The target is the UPF0336 protein CSA58_00145, or possibly one domain of it. Its binding site combines the edge of a β-sheet with neighboring helices and loops.

Target sequence: MSVNQGFTGRVYPPDAVYEVGREKIREFAEAVAGAPSHGLNAGGRPDAVVHPVHIDPQAARDLGYPDVIAPPTFAVIIAQRSDARFITDPAAGIDFSRVLHGEQSFTHHRPIVAGDRLVATLHVDSVTVRAGSAMVVTRSEIATDSGEPVCTATSMLVVRGEDEQEASS

The starting design is an 86-residue minibinder: SYREVLREYVEQIRDQFEAAAEEFESLAQVRIGFADDDDDDDDDDDDDATLYIIMAFFIDSDEDLEELLSSEAFQRLLSALFFVPV

Predicted starting complex, target first:
């Protein structure tokens, strides 16, 4: 199965609305700050501190926001849902088990705020095949359901092809 | 400003992410950074701020890939970056 280079330039229209909630923001912020800890060999940081702007609405309002704001990488939740439309499309020819996430960027036009209603327009900016592997660049333009731009999330994915010498398995 | 929040976030987590990457550095390197896209033209105050995460992979075989994906350090890094479902 090979990744379909004909998807270069494909645009997927805005997806279903993602309603940004305080509790999800808090869960995300706590996970990033301290990394989840379960059991003896998992590393949570006991002194991990979450910036109050992500968990205390009054702290956020003191800084001029209407509610808690999401940490800067929070948009990955929305971007992964957006990317899934391409990645799981049978015509795209992507073997999900061979996908590595090589790059991720977020350009924030403004912070994501609890109460935002966000949609993502997905652009498959390029699909390039080299030596049996594909490099895919996607760009999700995340905006409110009224059209206000919020964040541009760009992902570079590497899809590893099967080795030629492994055809016997 | 939001740029300051983003810069502090990057500084807070950079050592965590890059230190975790040292445990699998023969297979992958990870960098996290902040780019200030403040354009000094006369028209507007454009305060876009960009966070980036770059992984460079040194994977030559399916065995290397399976070794990386089974690494506890790599799984912790992915959980901290991407694996907060719900």
């Amino acid at each position: 199965m090979s990744v379909n280079q004909g998807f270069t330039g494909r645009v997927y229209p805005p997806d279903a609305v993602y309603e940004v909630g305080r509790e999800k923001i808090r869960e995300f912020a706590e996970a990033v700050a301290g990394a989840p800890s379960h059991g003896l060999n998992a590393g949570g940081r006991p002194d991990a501190v979450v910036h109050p702007v992500h968990i205390d609405p009054q702290a956020a309002r003191d800084l001029g926001y209407p509610d808690v704001i999401a940490p800067p990488t929070f948009a990955v939740i929305i971007a992964q849902r957006s990317d899934a439309r391409f990645i799981t499309d049978p015509a795209a020819g992507i073997d999900f088990s061979r996908v590595l996430h090589g790059e991720q960027s977020f350009t924030h036009h403004r912070p994501i705020v609890a109460g935002d209603r966000l949609v993502a327009t997905l652009h498959v900016d390029s699909v390039t095949v080299r030596a049996g592997s594909a490099m895919v660049v996607t760009r999700s333009e995340i905006a409110t359901d009224s059209g206000e731009p919020v964040c541009t999330a760009t992902s570079m994915l590497v899809v590893r092809g099967e080795d030629e010498q492994e055809a016997s398995s | 400003s939001y740029r300051e929040v983003l810069r502090e976030y990057v500084e807070q987590i950079r050592d965590q992410f890059e230190a975790a990457a040292e445990e699998f550095e023969s297979l992958a390197q990870v960098r996290i950074g902040f780019a200030d896209d403040d354009d000094d033209d006369d028209d507007d105050d454009d305060d876009d701020a960009t966070l980036y995460i770059i992984m460079a992979f040194f994977i030559d075989s399916d065995e290397d890939l399976e070794e990386l994906l089974s690494s506890e350090a790599f799984q912790r890094l992915l959980s901290a970056l991407f694996f907060v479902p719900v």

All structures and binding effects here come from computation, and none from experiment.

At the start, the binder's second strand pairs with target G102, Q104, F106 and H108 through backbone hydrogen bonds. Its first helix lies against target P72 and T73, its second near target L100 and R160, and its third by target V76. Each mutant is made from, and compared with, the best design so far, called the current lead. Substitutions are always in the binder.

What does Y52->R do in the binder's pairing strand?

Prediction: The substitution is computed to be favorable, and this mutant becomes the current lead. The tyrosine only grazes target Q104 and S105, whereas arginine rests against target E103 and S105 and forms a salt bridge with E103. The gain probably comes from giving that acidic side chain a positive partner long enough to reach it.

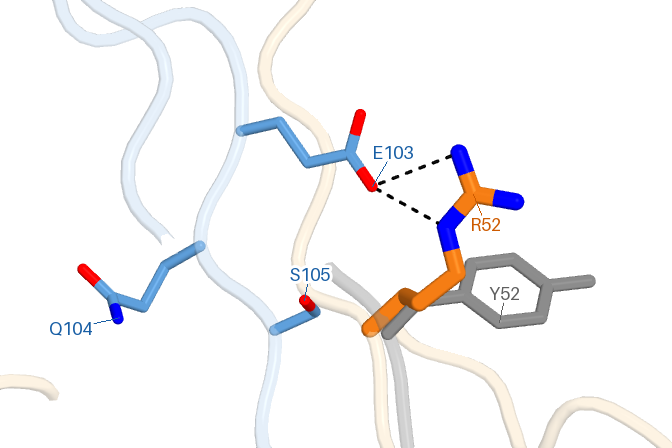
Y52->R beside target E103, Q104 and S105, with the old side chain in gray, the new one in orange and target residues in blue. These views use one predicted model apiece and draw its polar contacts as dashes; some don't hold up in repeat predictions, and the text doesn't count them.

What about I53->K, one position along?

Prediction: Predicted binding is greatly reduced, so I53 stays. The isoleucine's backbone hydrogen-bonds to that of target Q104, but the lysine mutant cannot be placed reliably on the target. Consecutive side chains in a strand point to opposite faces, so a charge that suits position 52 may be buried without a partner at 53.

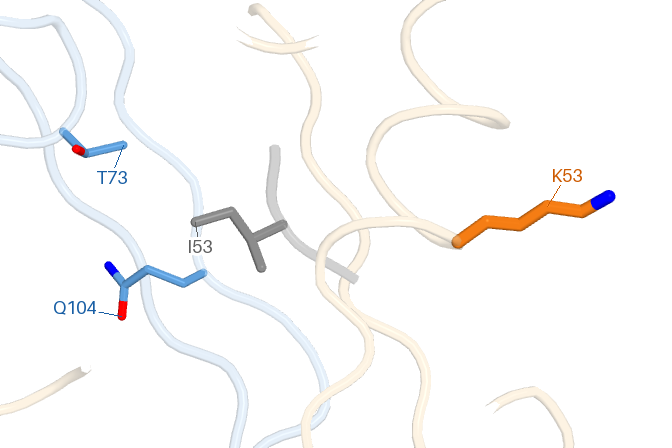
I53->K laid onto the earlier design's pose, with target T73 and Q104.

How does the binder respond to Q12->F in the first helix, I53->Y in the strand and L65->K in the second helix?

Prediction: Predicted affinity is much lower, and the current lead stands. In the lead, binder Q12 hydrogen-bonds to the backbone of target V49, binder I53 pairs with target Q104, and binder L65 leans on target L100. The mutant has no dependable bound arrangement to inspect. Replacing I53 again accompanies a large loss, although either of the other substitutions could contribute.

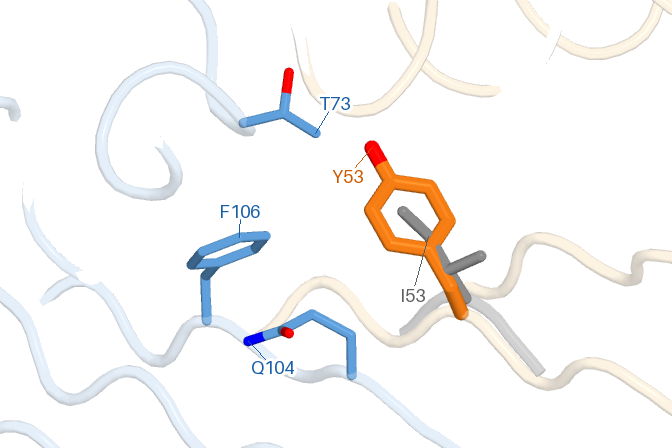
I53->Y with target T73, Q104 and F106.

What follows from Y2->K and F17->G in the first helix, together with L51->M in the strand?

Prediction: This mutant is predicted to bind far worse and is set aside. In the lead, binder Y2 touches target I69, H108 and P111 and has a backbone hydrogen bond to target Y65. Binder L51 sits against target P72 and T73 while pairing with target F106. Binder F17 has no lasting target contact, but glycine could destabilize its helix. The mutant's position on the target is uncertain, so damage to the fold and to the interface cannot be told apart.

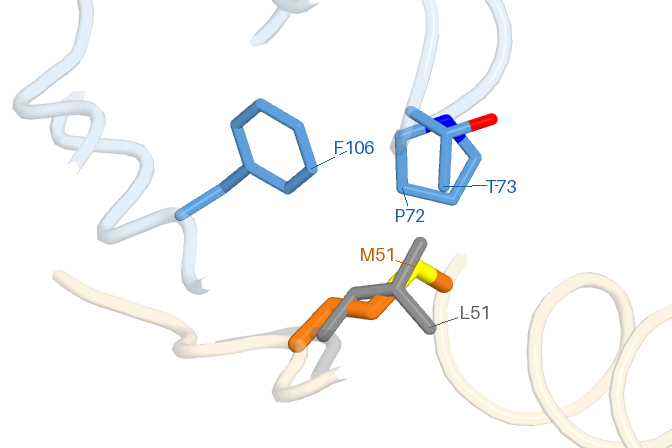
L51->M with target P72, T73 and F106.

What happens with M55->F and F57->Y in the strand, plus L69->F in the second helix?

Prediction: Predicted binding is greatly improved, and all three enter the current lead. Binder F55 keeps methionine's backbone bond to target G102 and adds contact with target H101 and G102. Binder Y57 still covers target L100 and H101, and now hydrogen-bonds to the H101 backbone. Binder F69 reaches target L100, where leucine only brushed target S97. The rings plausibly cover this end of the target strand more fully, helped by the room its glycine leaves, but their separate shares are unknown.

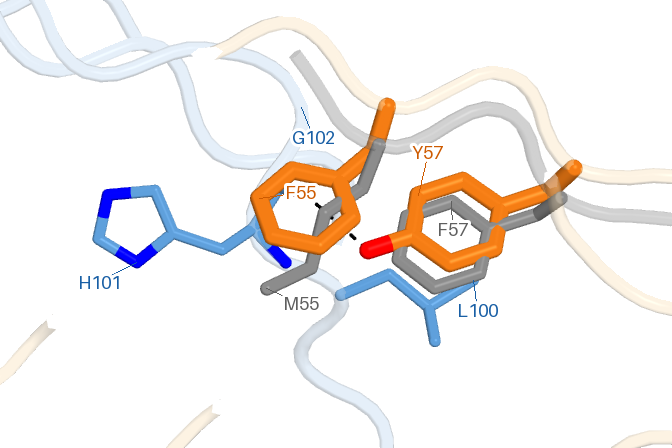
F57->Y and M55->F with target L100, H101 and G102.

How do V5->I in the first helix, R52->M in the strand and L65->Q in the second helix fare?

Prediction: The combination is computed to be unfavorable and is not kept. Binder I5 meets target V53 and Y65, where valine made only glancing contacts. Binder Q65 stays against target L100 and adds hydrogen bonds to target R160 and the backbone of target S97. Binder M52, however, loses the salt bridge to target E103. That loss may outweigh the additions, or a polar glutamine may be a poor neighbor for the target's leucine.

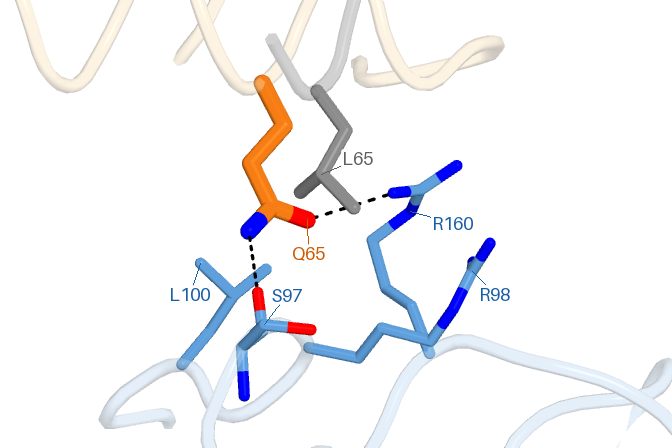
L65->Q with target S97, R98, L100 and R160.

What is the effect of F17->Y in the first helix, L51->F in the strand and F82->R in the third helix?

Prediction: Together they are predicted to weaken binding, so the lead is retained. Binder position 17 loses its contact with target P36, and position 51 trades side-chain contact with target P72 for target F106. Binder R82 touches target F28 and V76 but gives up target H101 and Q104. Binder F83 moves onto that vacated patch, leaving target E27 and F28. The shuffle suggests that the patch prefers a ring to a charge, though F82->R is not tested alone.

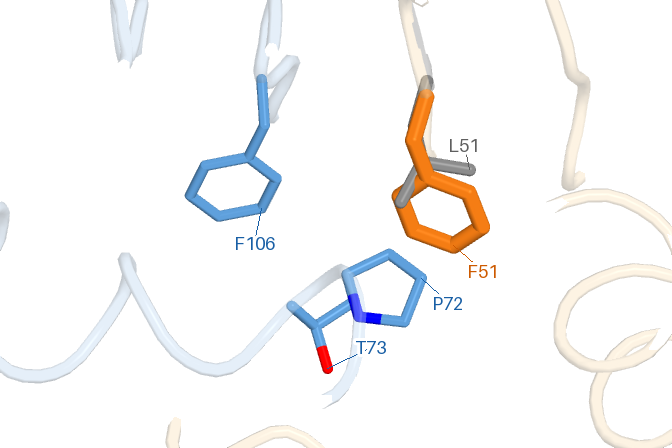
L51->F with target P72, T73 and F106.

What comes of V5->H and L6->V in the first helix, with D48->P in the loop before the pairing strand?

Prediction: Predicted affinity is higher, making this mutant the current lead. Where binder V5 skimmed target V53, H54 and I69, histidine settles against target H51 and P72 and hydrogen-bonds to target H54. Binder V6 preserves leucine's contact with target P72. Binder P48 still touches target T107 but loses aspartate's hydrogen bond to target H109, and binder Y2 loses its bond to target Y65. The histidine contacts, and perhaps a stiffer loop, could repay these losses, but no substitution is isolated.

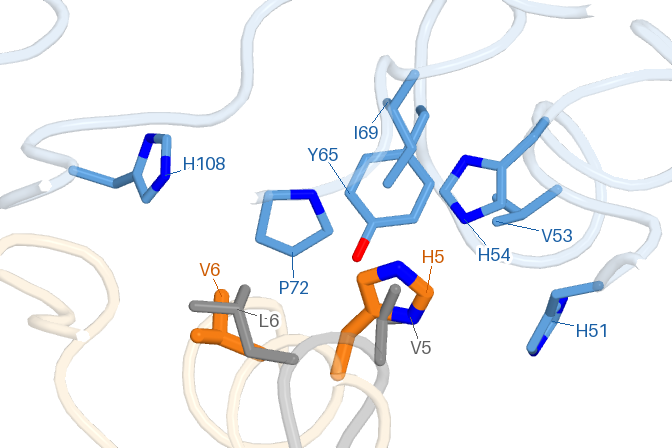
V5->H and L6->V with target H51, V53, H54, Y65, I69, P72 and H108.

What does Q12->R do alone in the first helix?

Prediction: Predicted binding is essentially unchanged, and Q12 remains. The glutamine now only brushes target V49, and arginine finds no stable partner. The hydrogen bond from binder H5 to target H54 also disappears, suggesting that this bond is not crucial by itself.

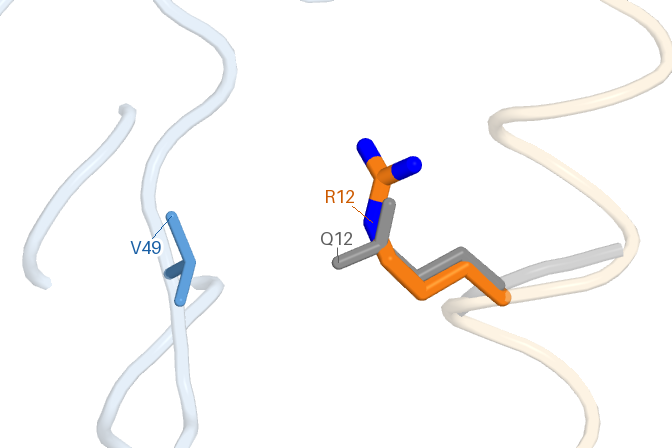
Q12->R with target V49.

How does L81->F in the third helix affect the design?

Prediction: It is computed to be unfavorable, so the lead keeps L81. Both side chains lie at the fringe of target F28 and V76, and the ring also skims target T73. Elsewhere, binder F17 loses target V32 while binder L65 gains target R98. The extra bulk may shift the binder, but the contacts offer no clear explanation.

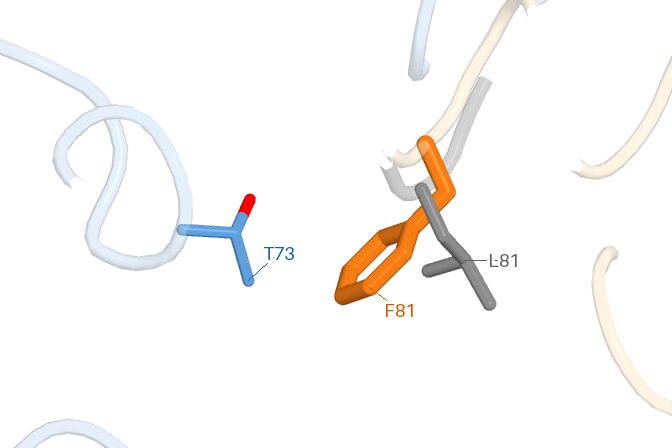
L81->F with target T73.

What if Y2->M in the first helix joins F82->S in the third helix and F83->R just beyond it?

Prediction: The set is predicted to weaken binding sharply and is discarded. Binder M2 keeps target H108 and P111 but exchanges target I69 for R110. Binder S82 is left with faint contacts where the ring lay against target V76, H101 and Q104. Binder R83 holds none of phenylalanine's contacts with target K24, E27, F28, A31 and I77, and binder H5 and P48 also lose contacts. Making two adjacent aromatic residues polar probably costs much hydrophobic burial, although the change at position 2 may share the blame.

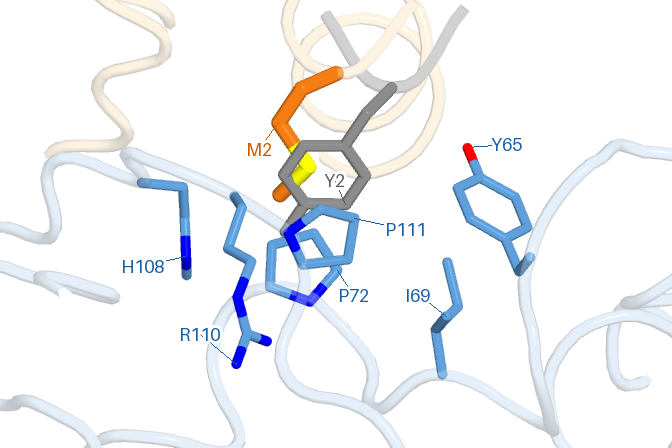
Y2->M with target Y65, I69, P72, H108, R110 and P111.

What results from I54->V in the strand, S70->A in the second helix and P85->A in the tail?

Prediction: Predicted affinity is about the same, and none is carried forward. Binder V54 touches target E103 as isoleucine does, and both are β-branched residues suited to a strand. Binder positions 70 and 85 have no persistent target contact before or after.

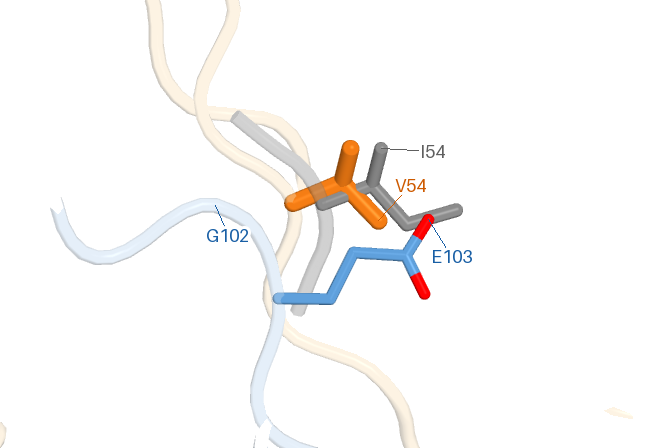
I54->V with target G102 and E103.

How does a mutant with Y9->F in the first helix, A49->V in the strand and F83->G in the tail compare?

Prediction: It is computed to be roughly neutral, leaving the lead in place. Binder F9 loses tyrosine's hydrogen bond to target T73 but stays against target P72 and T73. Binder V49 preserves the backbone pairing with target H108. Binder G83 surrenders most of the ring's contacts, while binder L81 gains a backbone hydrogen bond to target T73. Despite its broad footprint, F83 seems dispensable here, unless the other changes compensate.

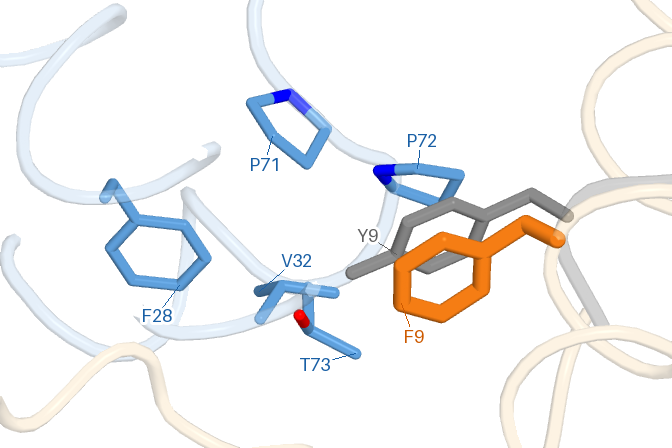
Y9->F with target F28, V32, P71, P72 and T73.

And what does A49->V do by itself?

Prediction: Predicted binding is effectively unchanged, so A49 stays. The bond to target H108 persists, as expected for an interaction between backbones. Binder P48 gains contact with target H109 while binder L51 loses target T73. This makes it less likely that valine was hiding a large penalty in the previous mutant.

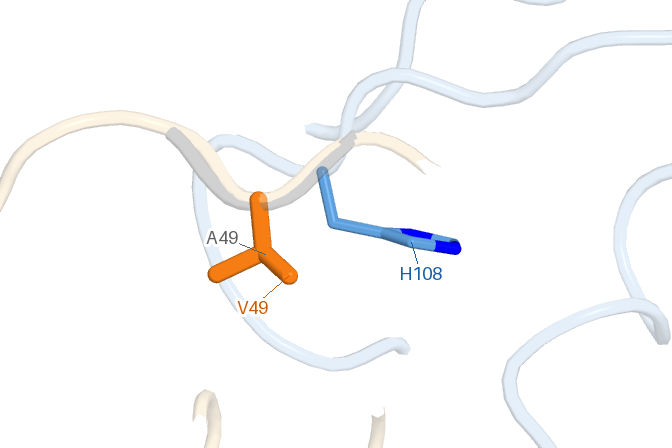
A49->V with target H108.

What do Y9->F, Q12->R and Q16->I do together in the first helix?

Prediction: The mutant is predicted to bind about as well as the current lead and does not replace it. Binder F9 keeps the ring contacts with target P71, P72 and T73 and adds target V32, while binder R12 only grazes target H51. Binder I16 exchanges hydrogen bonds to the backbone of target V32 and A33 for contact with target P36. The bonds from binder positions 9 and 5 to target T73 and H54 are lost too, so these polar contacts appear replaceable.

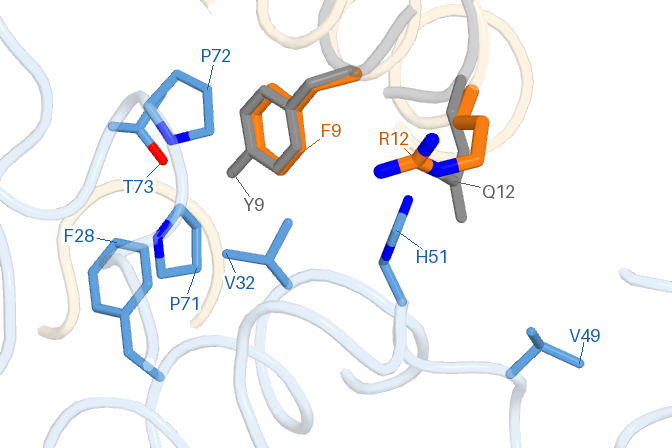
Y9->F and Q12->R with target F28, V32, V49, H51, P71, P72 and T73.

The best design overall carries V5->H, L6->V, D48->P, Y52->R, M55->F, F57->Y and L69->F. It is predicted to bind far better than the start, and its interface is modelled with confidence.

Final sequence: SYREHVREYVEQIRDQFEAAAEEFESLAQVRIGFADDDDDDDDDDDDPATLRIIFAYFIDSDEDLEELFSSEAFQRLLSALFFVPV

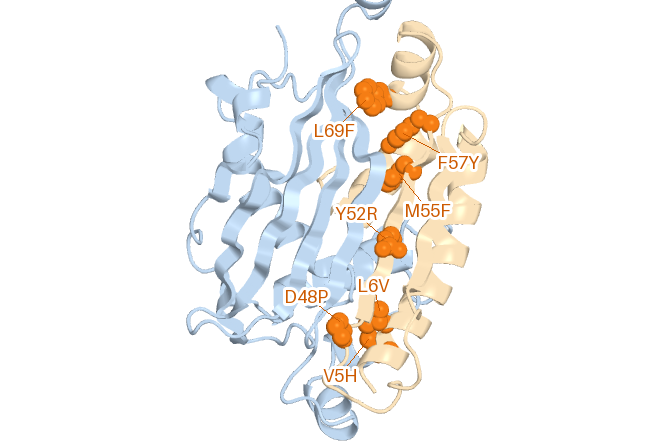
The whole final complex, with the target in pale blue, the binder in pale orange and side chains that differ from the start as orange spheres.

For this target, the predictions favor a binder strand whose positions 49, 51, 53 and 55 pair with the target backbone from H108 to G102. Arginine at binder position 52, opposite target E103, is the one gain shown by a single substitution. Aromatic residues at binder positions 55, 57 and 69 are favored as a group around target L100, H101 and G102. Binder H5, V6 and P48 are likewise favored together, the first two near target P72 and the proline against target T107.

The favored designs also retain binder Y2 by target P111, a ring at binder position 9 over target P72 and T73, and hydrophobic binder L51, I53, L65 and F82. Most of that evidence comes from combined substitutions, and the salt bridges from binder D62 to target R98 and R160 are untested. Binder positions 12, 16, 49, 54, 70 and 85 tolerate some change without predicted gain. The predictions argue against lysine at binder position 53 and phenylalanine at 81 and, less directly, against tyrosine at 53, removing the charge at 52, or making both 82 and 83 polar.